Minibinder design against jujube invertase inhibitor

The target is the invertase inhibitor from Ziziphus jujuba.

Target sequence: MKPVIISLFLSSLCFLSCSSQSVFANESNATGTNLIETACQHAGQRDLCVTTLEADPNTHDADMLGLALIALRLASSNASDISEHAKLLFKDTTLEPTIQDGYGECLDHYLDAAEQLDDSIAALLTKAYKDVEVWVKVAISDADQCESALKGKEPAMVEKNQIFRQLCNNVLAIVKVLAEK

Starting binder sequence: MLTEKELIEIFEPMINFLFSLEDEIDESGKDDDDTKMLKFIIGETKRYLYHQLKAYLKEMEKNQ

Structure prediction before any mutation:
């Protein structure tokens, strides 16, 4: 019985026919200039959340889901950039060996963080806000573990980790607004 | 040919069904080995569906 139930779930494909042609279209733009402020209302650093979203050219016509997608893409791109930075330093033989090894651990963590955030995009599109929250928090933990692996000895990386965590917190703030609807 | 919206609308009910199964398991209060295995499989099934949706959307963007 239980193996049959598992097999049905793994092989099940549901489809819904829809004749509409669209990309991710805005259903309506919220009135007033406050959509980004509403999106950032739960952010720990609200002004920084607002500034980050306003700087992206795609926010002009975005609805709340679009803002969450923009925040996710910014965080995922940042994680990938940090992973490339860590990769270069992991290969830098002029660094102290323990620091060099710490960058190897940061590389692994930021590769995982980028994967978690990438998976969160599809979860967000299917309105699976609980999965988005879990995986974004895993990405934050990856930054914490990178910082721990370097024992706080690399101030430039501490700064990069903090910027990354802020981008993740922006995602969590916007997802909280989406989930409250 | 599917649009991005149509593709998401195919996946969303499957994800929602998997969440409903997780909710039923949680409401049961059971924490035995069979229940843990079922929750693990449900979680892995959601991750598989997310990976498939992402791959399809990426392929559709390449063909635009």
């Amino acid at each position: 019985m239980k193996p049959v139930i598992i097999s049905l779930f793994l092989s099940s494909l549901c489809f819904l026919s829809c004749s509409s042609q669209s990309v991710f279209a805005n259903e309506s733009n919220a009135t007033g200039t406050n959509l980004i402020e509403t999106a950032c209302q739960h952010a720990g650093q609200r002004d920084l959340c607002v500034t980050t979203l306003e700087a992206d050219p795609n926010t002009h016509d975005a609805d709340m889901l679009g803002l969450a997608l923009i925040a996710l893409r910014l965080a995922s791109s940042n994680a990938s950039d940090i992973s490339e930075h860590a990769k270069l330093l992991f290969k830098d033989t002029t660094l102290e060996p323990t620091i060099q090894d710490g960058y190897g651990e940061c590389l692994d963590h930021y590769l995982d963080a980028a994967e978690q955030l990438d998976d969160s995009i599809a979860a967000l599109l299917t309105k699976a806000y609980k999965d988005v929250e879990v995986w974004v928090k895993v990405a934050i933990s990856d930054a914490d573990q990178c910082e721990s692996a370097l024992k706080g000895k690399e101030p430039a990386m501490v700064e990069k980790n903090q910027i990354f965590r802020q981008l993740c917190n922006n995602v969590l703030a916007i997802v909280k607004v989406l989930a409250e609807k | 040919m599917l649009t991005e919206k149509e593709l998401i609308e195919i996946f969303e009910p499957m994800i929602n069904f998997l969440f409903s199964l997780e909710d039923e398991i949680d409401e049961s209060g059971k924490d035995d080995d069979d229940t843990k295995m079922l929750k693990f499989i449900i979680g892995e099934t959601k991750r598989y569906l997310y990976h498939q949706l992402k791959a399809y959307l990426k392929e559709m963007e390449k063909n635009q």

All structures and binding effects described here come from computation, not from experiment.

Trial 1 makes the binder swaps Glu12Gln/Asp34Asn/Lys46Ser/Leu53Ala. Glu12, on the first helix, lies against target Thr126 and forms a salt bridge with target Lys127. On the second helix, Lys46 pairs with target Asp131, Leu53 grazes target Ala122 and Thr126, and Asp34 has no steady partner. Predicted affinity is far lower, and no reliable pose emerges. Removing two salt bridges together may be the cause, though neither swap is tested alone.

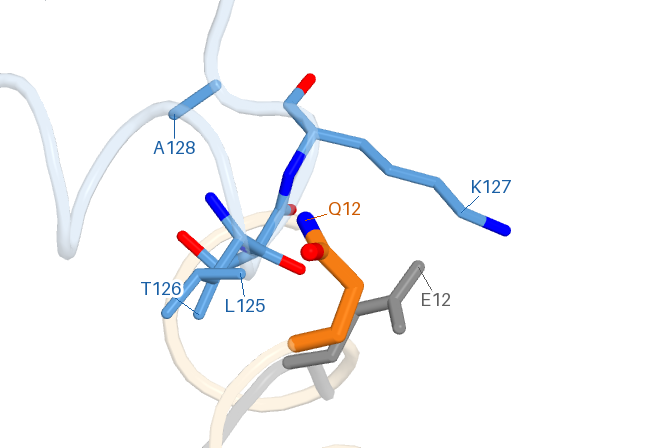
Glu12Gln beside target Thr126 and Lys127, with the old side chain gray, the new one orange and target residues blue. The close-ups each come from a single predicted structure, whose polar contacts are dashed; some don't hold up in repeat predictions, and the text doesn't count them.

Trial 2 is Ile15Val/Asp34Gln. Ile15, on the first helix, rests on target Thr126, while Asp34 makes no lasting contact. The variant performs about the same in silico, and the starting binder remains the working design. The pose shifts, but Val15 still reaches Thr126, so a smaller branched side chain seems sufficient.

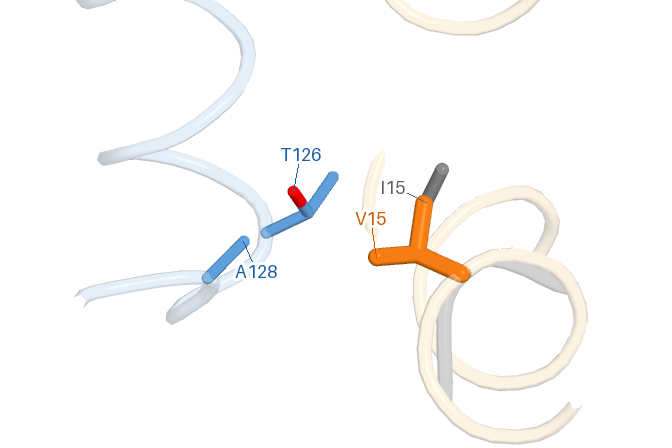
Ile15Val near target Thr126 and Ala128.

Trial 3 combines Glu6Arg/Glu12Asp/Asp34Lys/Lys54Glu. Glu6 and Asp34 have no steady partners, Glu12 pairs with target Lys127, and Lys54, on the second helix, bridges target Asp118 and Asp119. This is expected to be a much weaker binder, with no dependable pose. Glu54 would face two like charges, and the shorter Asp12 may fall short of its partner.

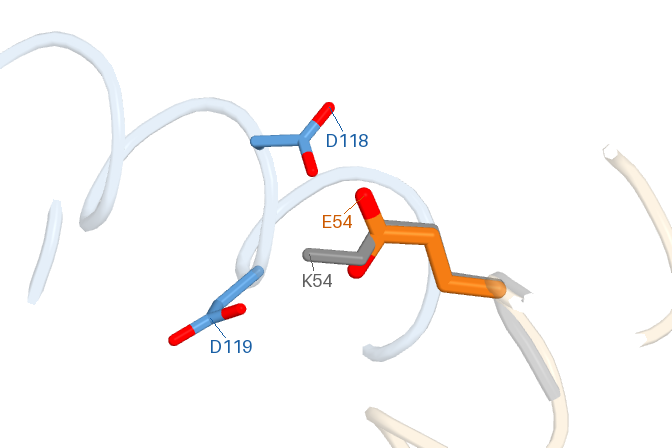
Lys54Glu beside target Asp118 and Asp119.

Trial 4 tests Glu12Gln/Tyr50Asn. Glu12 contacts target Thr126 and Lys127. Tyr50, on the second helix, nestles among target Ala122, Ala123, Ala128, Asp131 and Trp135 and hydrogen-bonds to Asp131. The variant underperforms badly in silico and cannot be placed with confidence. Asparagine is probably too small and polar to replace the ring, although the lost charge at position 12 may contribute.

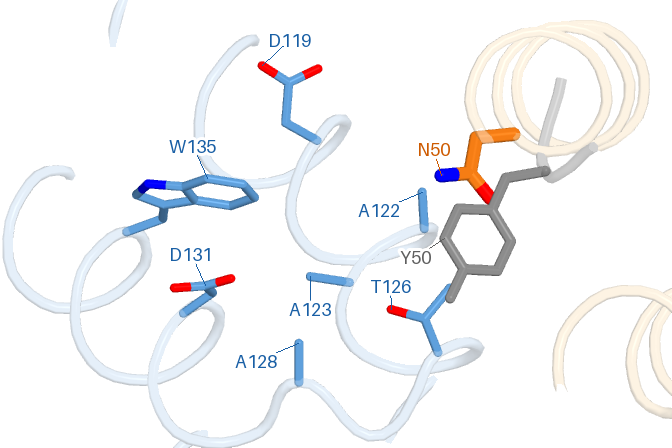
Tyr50Asn among target Ala122, Ala123, Asp131 and Trp135.

Trial 5 pairs Glu6Ile/Glu12Asp. Only Glu12 has steady contacts, with target Thr126 and Lys127. Predicted affinity falls steeply, and the pose is uncertain. Aspartate keeps the charge but is one carbon shorter, which suggests that reach matters here. An indirect effect of Ile6 cannot be excluded.

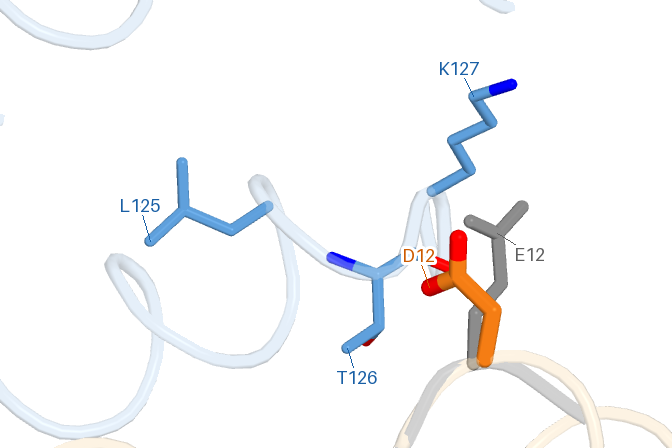
Glu12Asp near target Leu125, Thr126 and Lys127.

Trial 6 makes Glu9Asp/Arg47Val. Glu9, on the first helix, has no steady partner. Arg47, on the second, pairs with target Asp119 and leans on target Trp135. The result is expected to be a stronger binder and becomes the working design, carrying both swaps forward. In a shifted pose, Val47 keeps the Trp135 contact without the salt bridge, and Asp9 stays unengaged. A nonpolar side chain plausibly suits the tryptophan ring, but the contacts do not explain the gain.

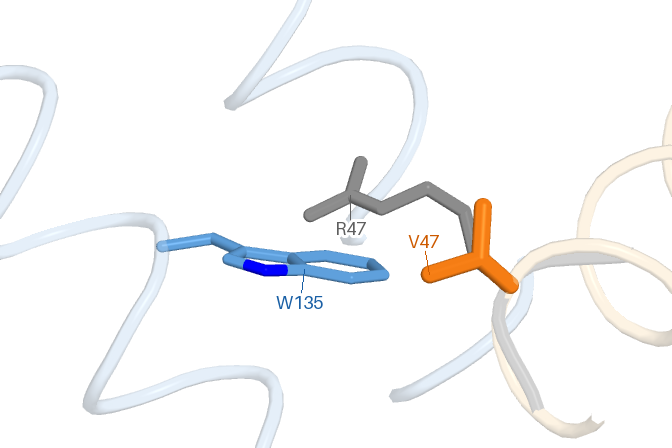
Arg47Val against target Trp135.

Trial 7 applies Glu12Asp/Lys46Ile/Leu53Met/Glu61Tyr. Glu12 and Lys46 pair with target Lys127 and Asp131 respectively, Leu53 touches target Ala122, and Glu61, late in the second helix, has no steady contact. Predicted affinity is much lower than for the working design, and no trustworthy pose is found. Shortening position 12 and removing the charge at 46 are both plausible causes.

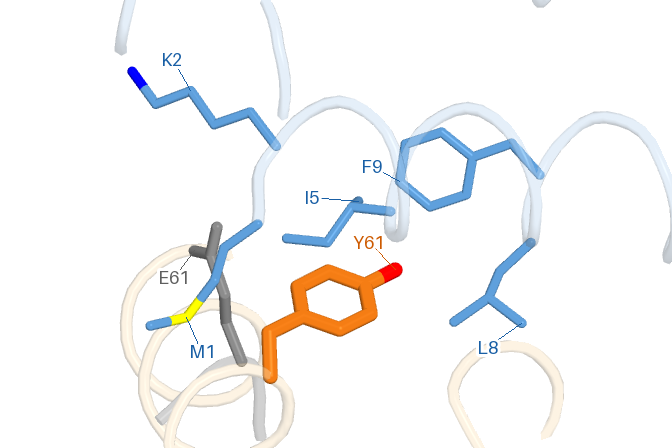
Glu61Tyr near target Ile5, Leu8 and Phe9.

Trial 8 is Tyr50Asp/Glu61Ala. Tyr50 sits between the target's alanines and Trp135 and hydrogen-bonds to target Asp131, whereas Glu61 is unengaged. In silico, the variant underperforms by a wide margin and has no reliable pose. Asp50 likely gives up the ring's packing while bringing a negative charge close to Asp131.

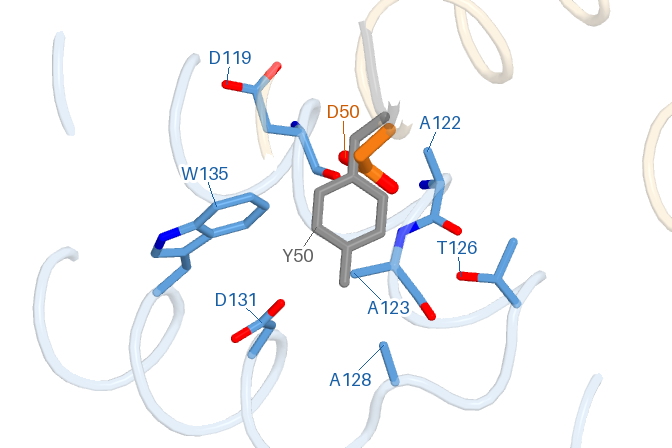
Tyr50Asp among target Asp119, Ala122, Asp131 and Trp135.

Trial 9 changes the second helix with Lys46Arg/Val47Arg/His51Lys/Lys54Leu. Lys46 pairs with target Asp131, Val47 touches target Trp135, His51 hydrogen-bonds to target Asp119, and Lys54 bridges target Asp118 and Asp119. Predicted affinity is higher, and all four swaps enter the working design.

Arg46 keeps the bridge to Asp131. The restored Arg47 lies on Trp135, pairs with Asp119 and hydrogen-bonds to target Gln116. Lys51 bridges target Glu115 and Asp119, while Leu54 settles against target Phe9, Ile121 and Ala122. As the pose shifts, binder Glu61 reaches target Ser7 and Phe9, Glu12 loses its salt bridge, and Tyr50 leaves target Ala128. Positions 47 and 51 seem to cover the acidic patch, freeing 54 for hydrophobic packing, though no single swap can take the credit.

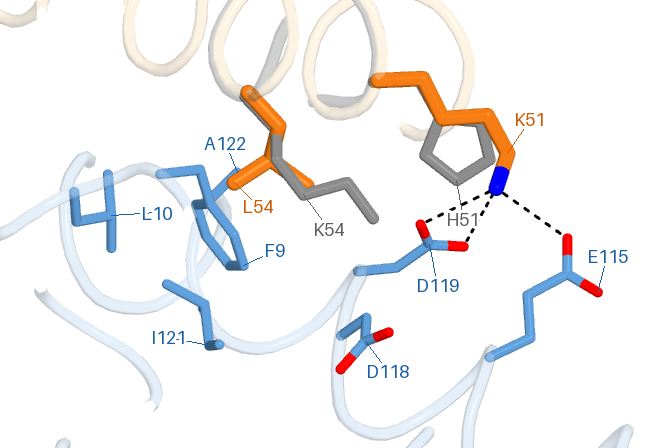
Lys54Leu and His51Lys near target Phe9, Glu115, Asp119, Ile121 and Ala122.

Trial 10 tries Glu12Gln/Glu61Arg. Glu12 now only rests on target Thr126, while Glu61 touches target Ser7 and Phe9 and hydrogen-bonds to the Phe9 backbone. Predicted affinity is essentially unchanged, so the working design stays. In a shifted pose, Gln12 keeps its packing and adds a hydrogen bond to the Thr126 backbone, and Arg61 has no steady contact. The charge at 12 appears dispensable in this design, although a gain and a loss could be cancelling.

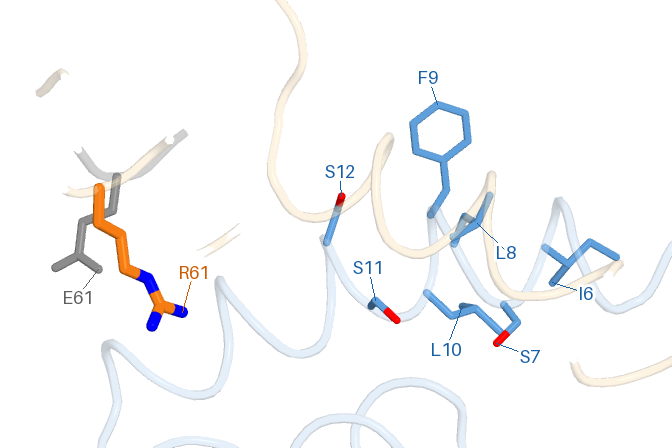
Glu61Arg near target Ser7, Phe9 and Leu10.

Trial 11 combines Phe19Tyr/Arg47Ala/Leu54Val/Glu61Arg. Phe19, on the first helix, covers target Ala128, Lys130 and Asp131. Arg47 engages target Gln116, Asp119 and Trp135, Leu54 meets target Phe9, Ile121 and Ala122, and Glu61 touches target Ser7 and Phe9. A far weaker binder is expected. Tyr19 hydrogen-bonds to Asp131 but leaves Lys130, Ala47 keeps only Trp135, Val54 merely brushes the surface, and Arg61 approaches the like charge of target Arg73. The shifted pose adds salt bridges from binder Glu12 and Lys58, which apparently cannot offset the lost packing and possible repulsion.

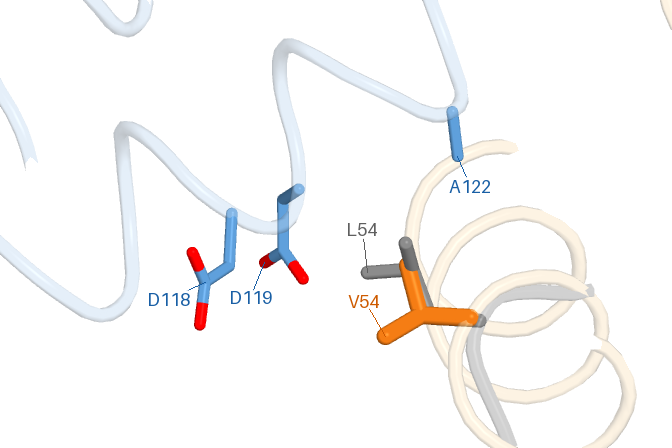
Leu54Val beside target Asp118, Asp119 and Ala122.

Trial 12 makes Ile8Leu/Lys51Thr/Leu57Ile/Glu61Asp. Ile8, on the first helix, rests on target Leu125, and Lys51 bridges target Glu115 and Asp119. Leu57 skims target Phe9 and Leu125, and Glu61 meets target Ser7 and Phe9. The variant underperforms in silico. Leu8 and Ile57 keep similar contacts, Asp61 moves to target Leu10, and Glu12 regains its salt bridge as the pose shifts. The short, uncharged Thr51 hardly reaches Asp119, making its lost salt bridges the likeliest cause.

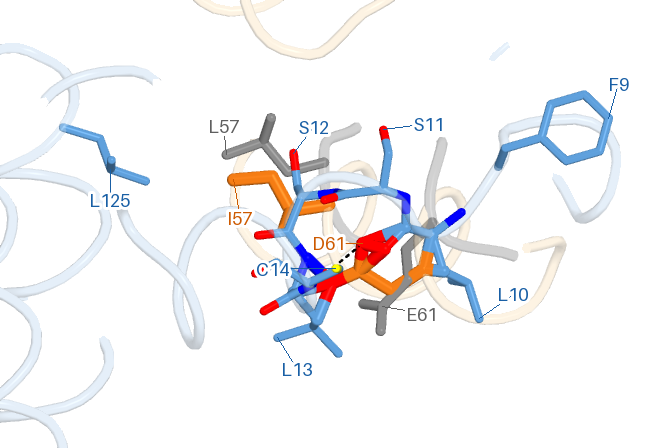
Glu61Asp and Leu57Ile near target Phe9, Leu10 and Leu125.

Trial 13 tests Glu12Gln/Ile15Gln/Phe19Tyr/Arg46Thr. Glu12 and Ile15 rest on target Thr126, Phe19 covers target Ala128, Lys130 and Asp131, and Arg46 pairs with Asp131. Predicted affinity drops sharply, and no convincing pose remains. Since Gln12 is tolerated in trial 10, suspicion falls on the added polarity at 15 and 19 and the missing charge at 46.

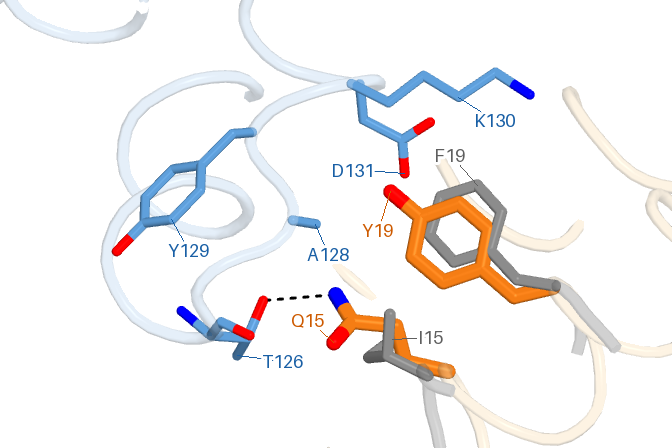
Phe19Tyr and Ile15Gln near target Thr126, Ala128, Lys130 and Asp131.

Trial 14 applies Met1Gln/Arg46Lys/Arg47Lys/Leu54Lys. Met1, at the binder's tip, has no steady partner, and Arg46 pairs with target Asp131. Arg47 engages target Gln116, Asp119 and Trp135, and Leu54 lies against target Phe9, Ile121 and Ala122. This is expected to be a weaker binder. Lys46 keeps its bridge, Lys47 retains only Trp135, and Lys54 turns to target Asp118 and Asp119. The pose shifts, restoring Glu12's salt bridge but drawing Glu61 off target Ser7. The added ion pairs seem not to repay the loss of leucine's packing and Arg47's polar contacts.

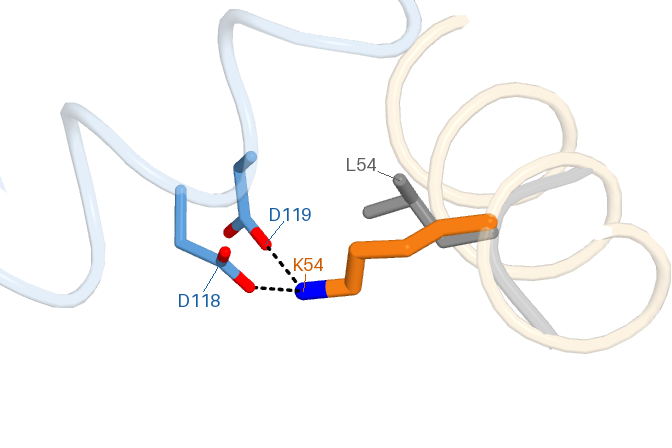
Leu54Lys beside target Asp118 and Asp119.

Trial 15 is Ile8Leu/Glu22Ser/Tyr50Glu/Leu54His. Ile8 touches target Leu125, and Glu22 has no steady partner. Tyr50 sits against target Ala122, Ala123, Asp131 and Trp135, and Leu54 against target Phe9, Ile121 and Ala122. The variant greatly underperforms in silico, with no reliable pose. Polar replacements probably disrupt both packing sites, and Glu50 may also repel Asp131.

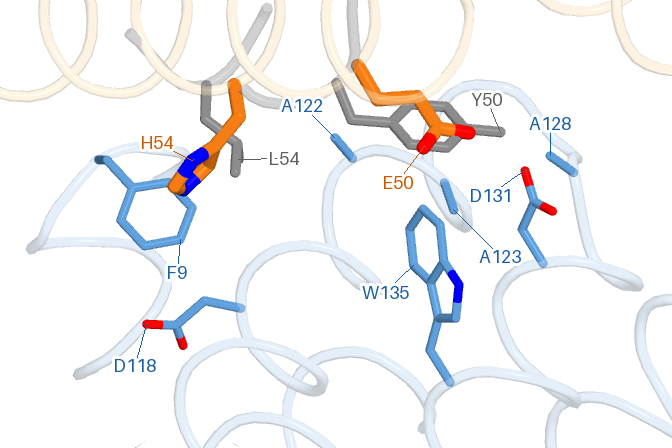
Tyr50Glu and Leu54His near target Phe9, Ala122, Asp131 and Trp135.

The best design overall comes from trial 9 and differs from the start by Glu9Asp/Lys46Arg/His51Lys/Lys54Leu. Its predicted affinity is far higher than the starting binder's, and its interface is modelled with confidence.

Final binder sequence: MLTEKELIDIFEPMINFLFSLEDEIDESGKDDDDTKMLKFIIGETRRYLYKQLLAYLKEMEKNQ

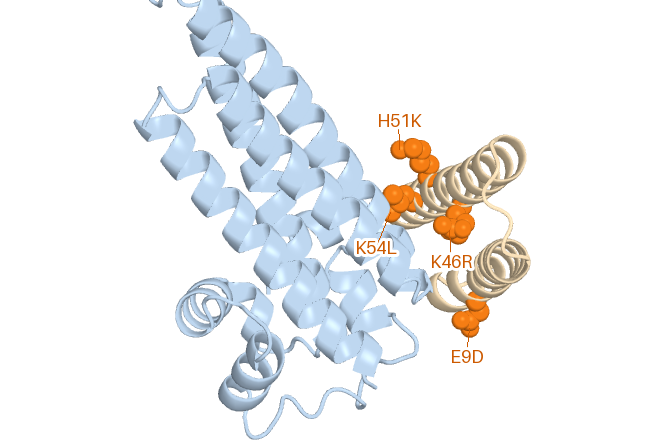
The final complex, with the target pale blue, the binder pale orange and side chains that differ from the start as orange spheres.

The predictions favor a second helix that combines hydrophobic packing with long, positively charged side chains. That means tyrosine at binder position 50, between the target's alanines and Trp135, and leucine at 54, against target Phe9, Ile121 and Ala122. Around them belong arginine or lysine at 46 for target Asp131, and lysine at 51 for target Glu115 and Asp119. Arginine at 47 suits this arrangement, although valine works in an earlier one. On the first helix, the predictions favor nonpolar residues at 8, 15 and 19, along target Leu125 to Asp131, and glutamate at 12, where glutamine is also tolerated in the best design.

The swaps to avoid, on the same computed evidence, are aspartate at 12, small polar or acidic residues at 50, uncharged residues at 46, threonine at 51, and smaller or polar replacements for Leu54. Each appears only alongside other swaps, so these preferences remain inferences.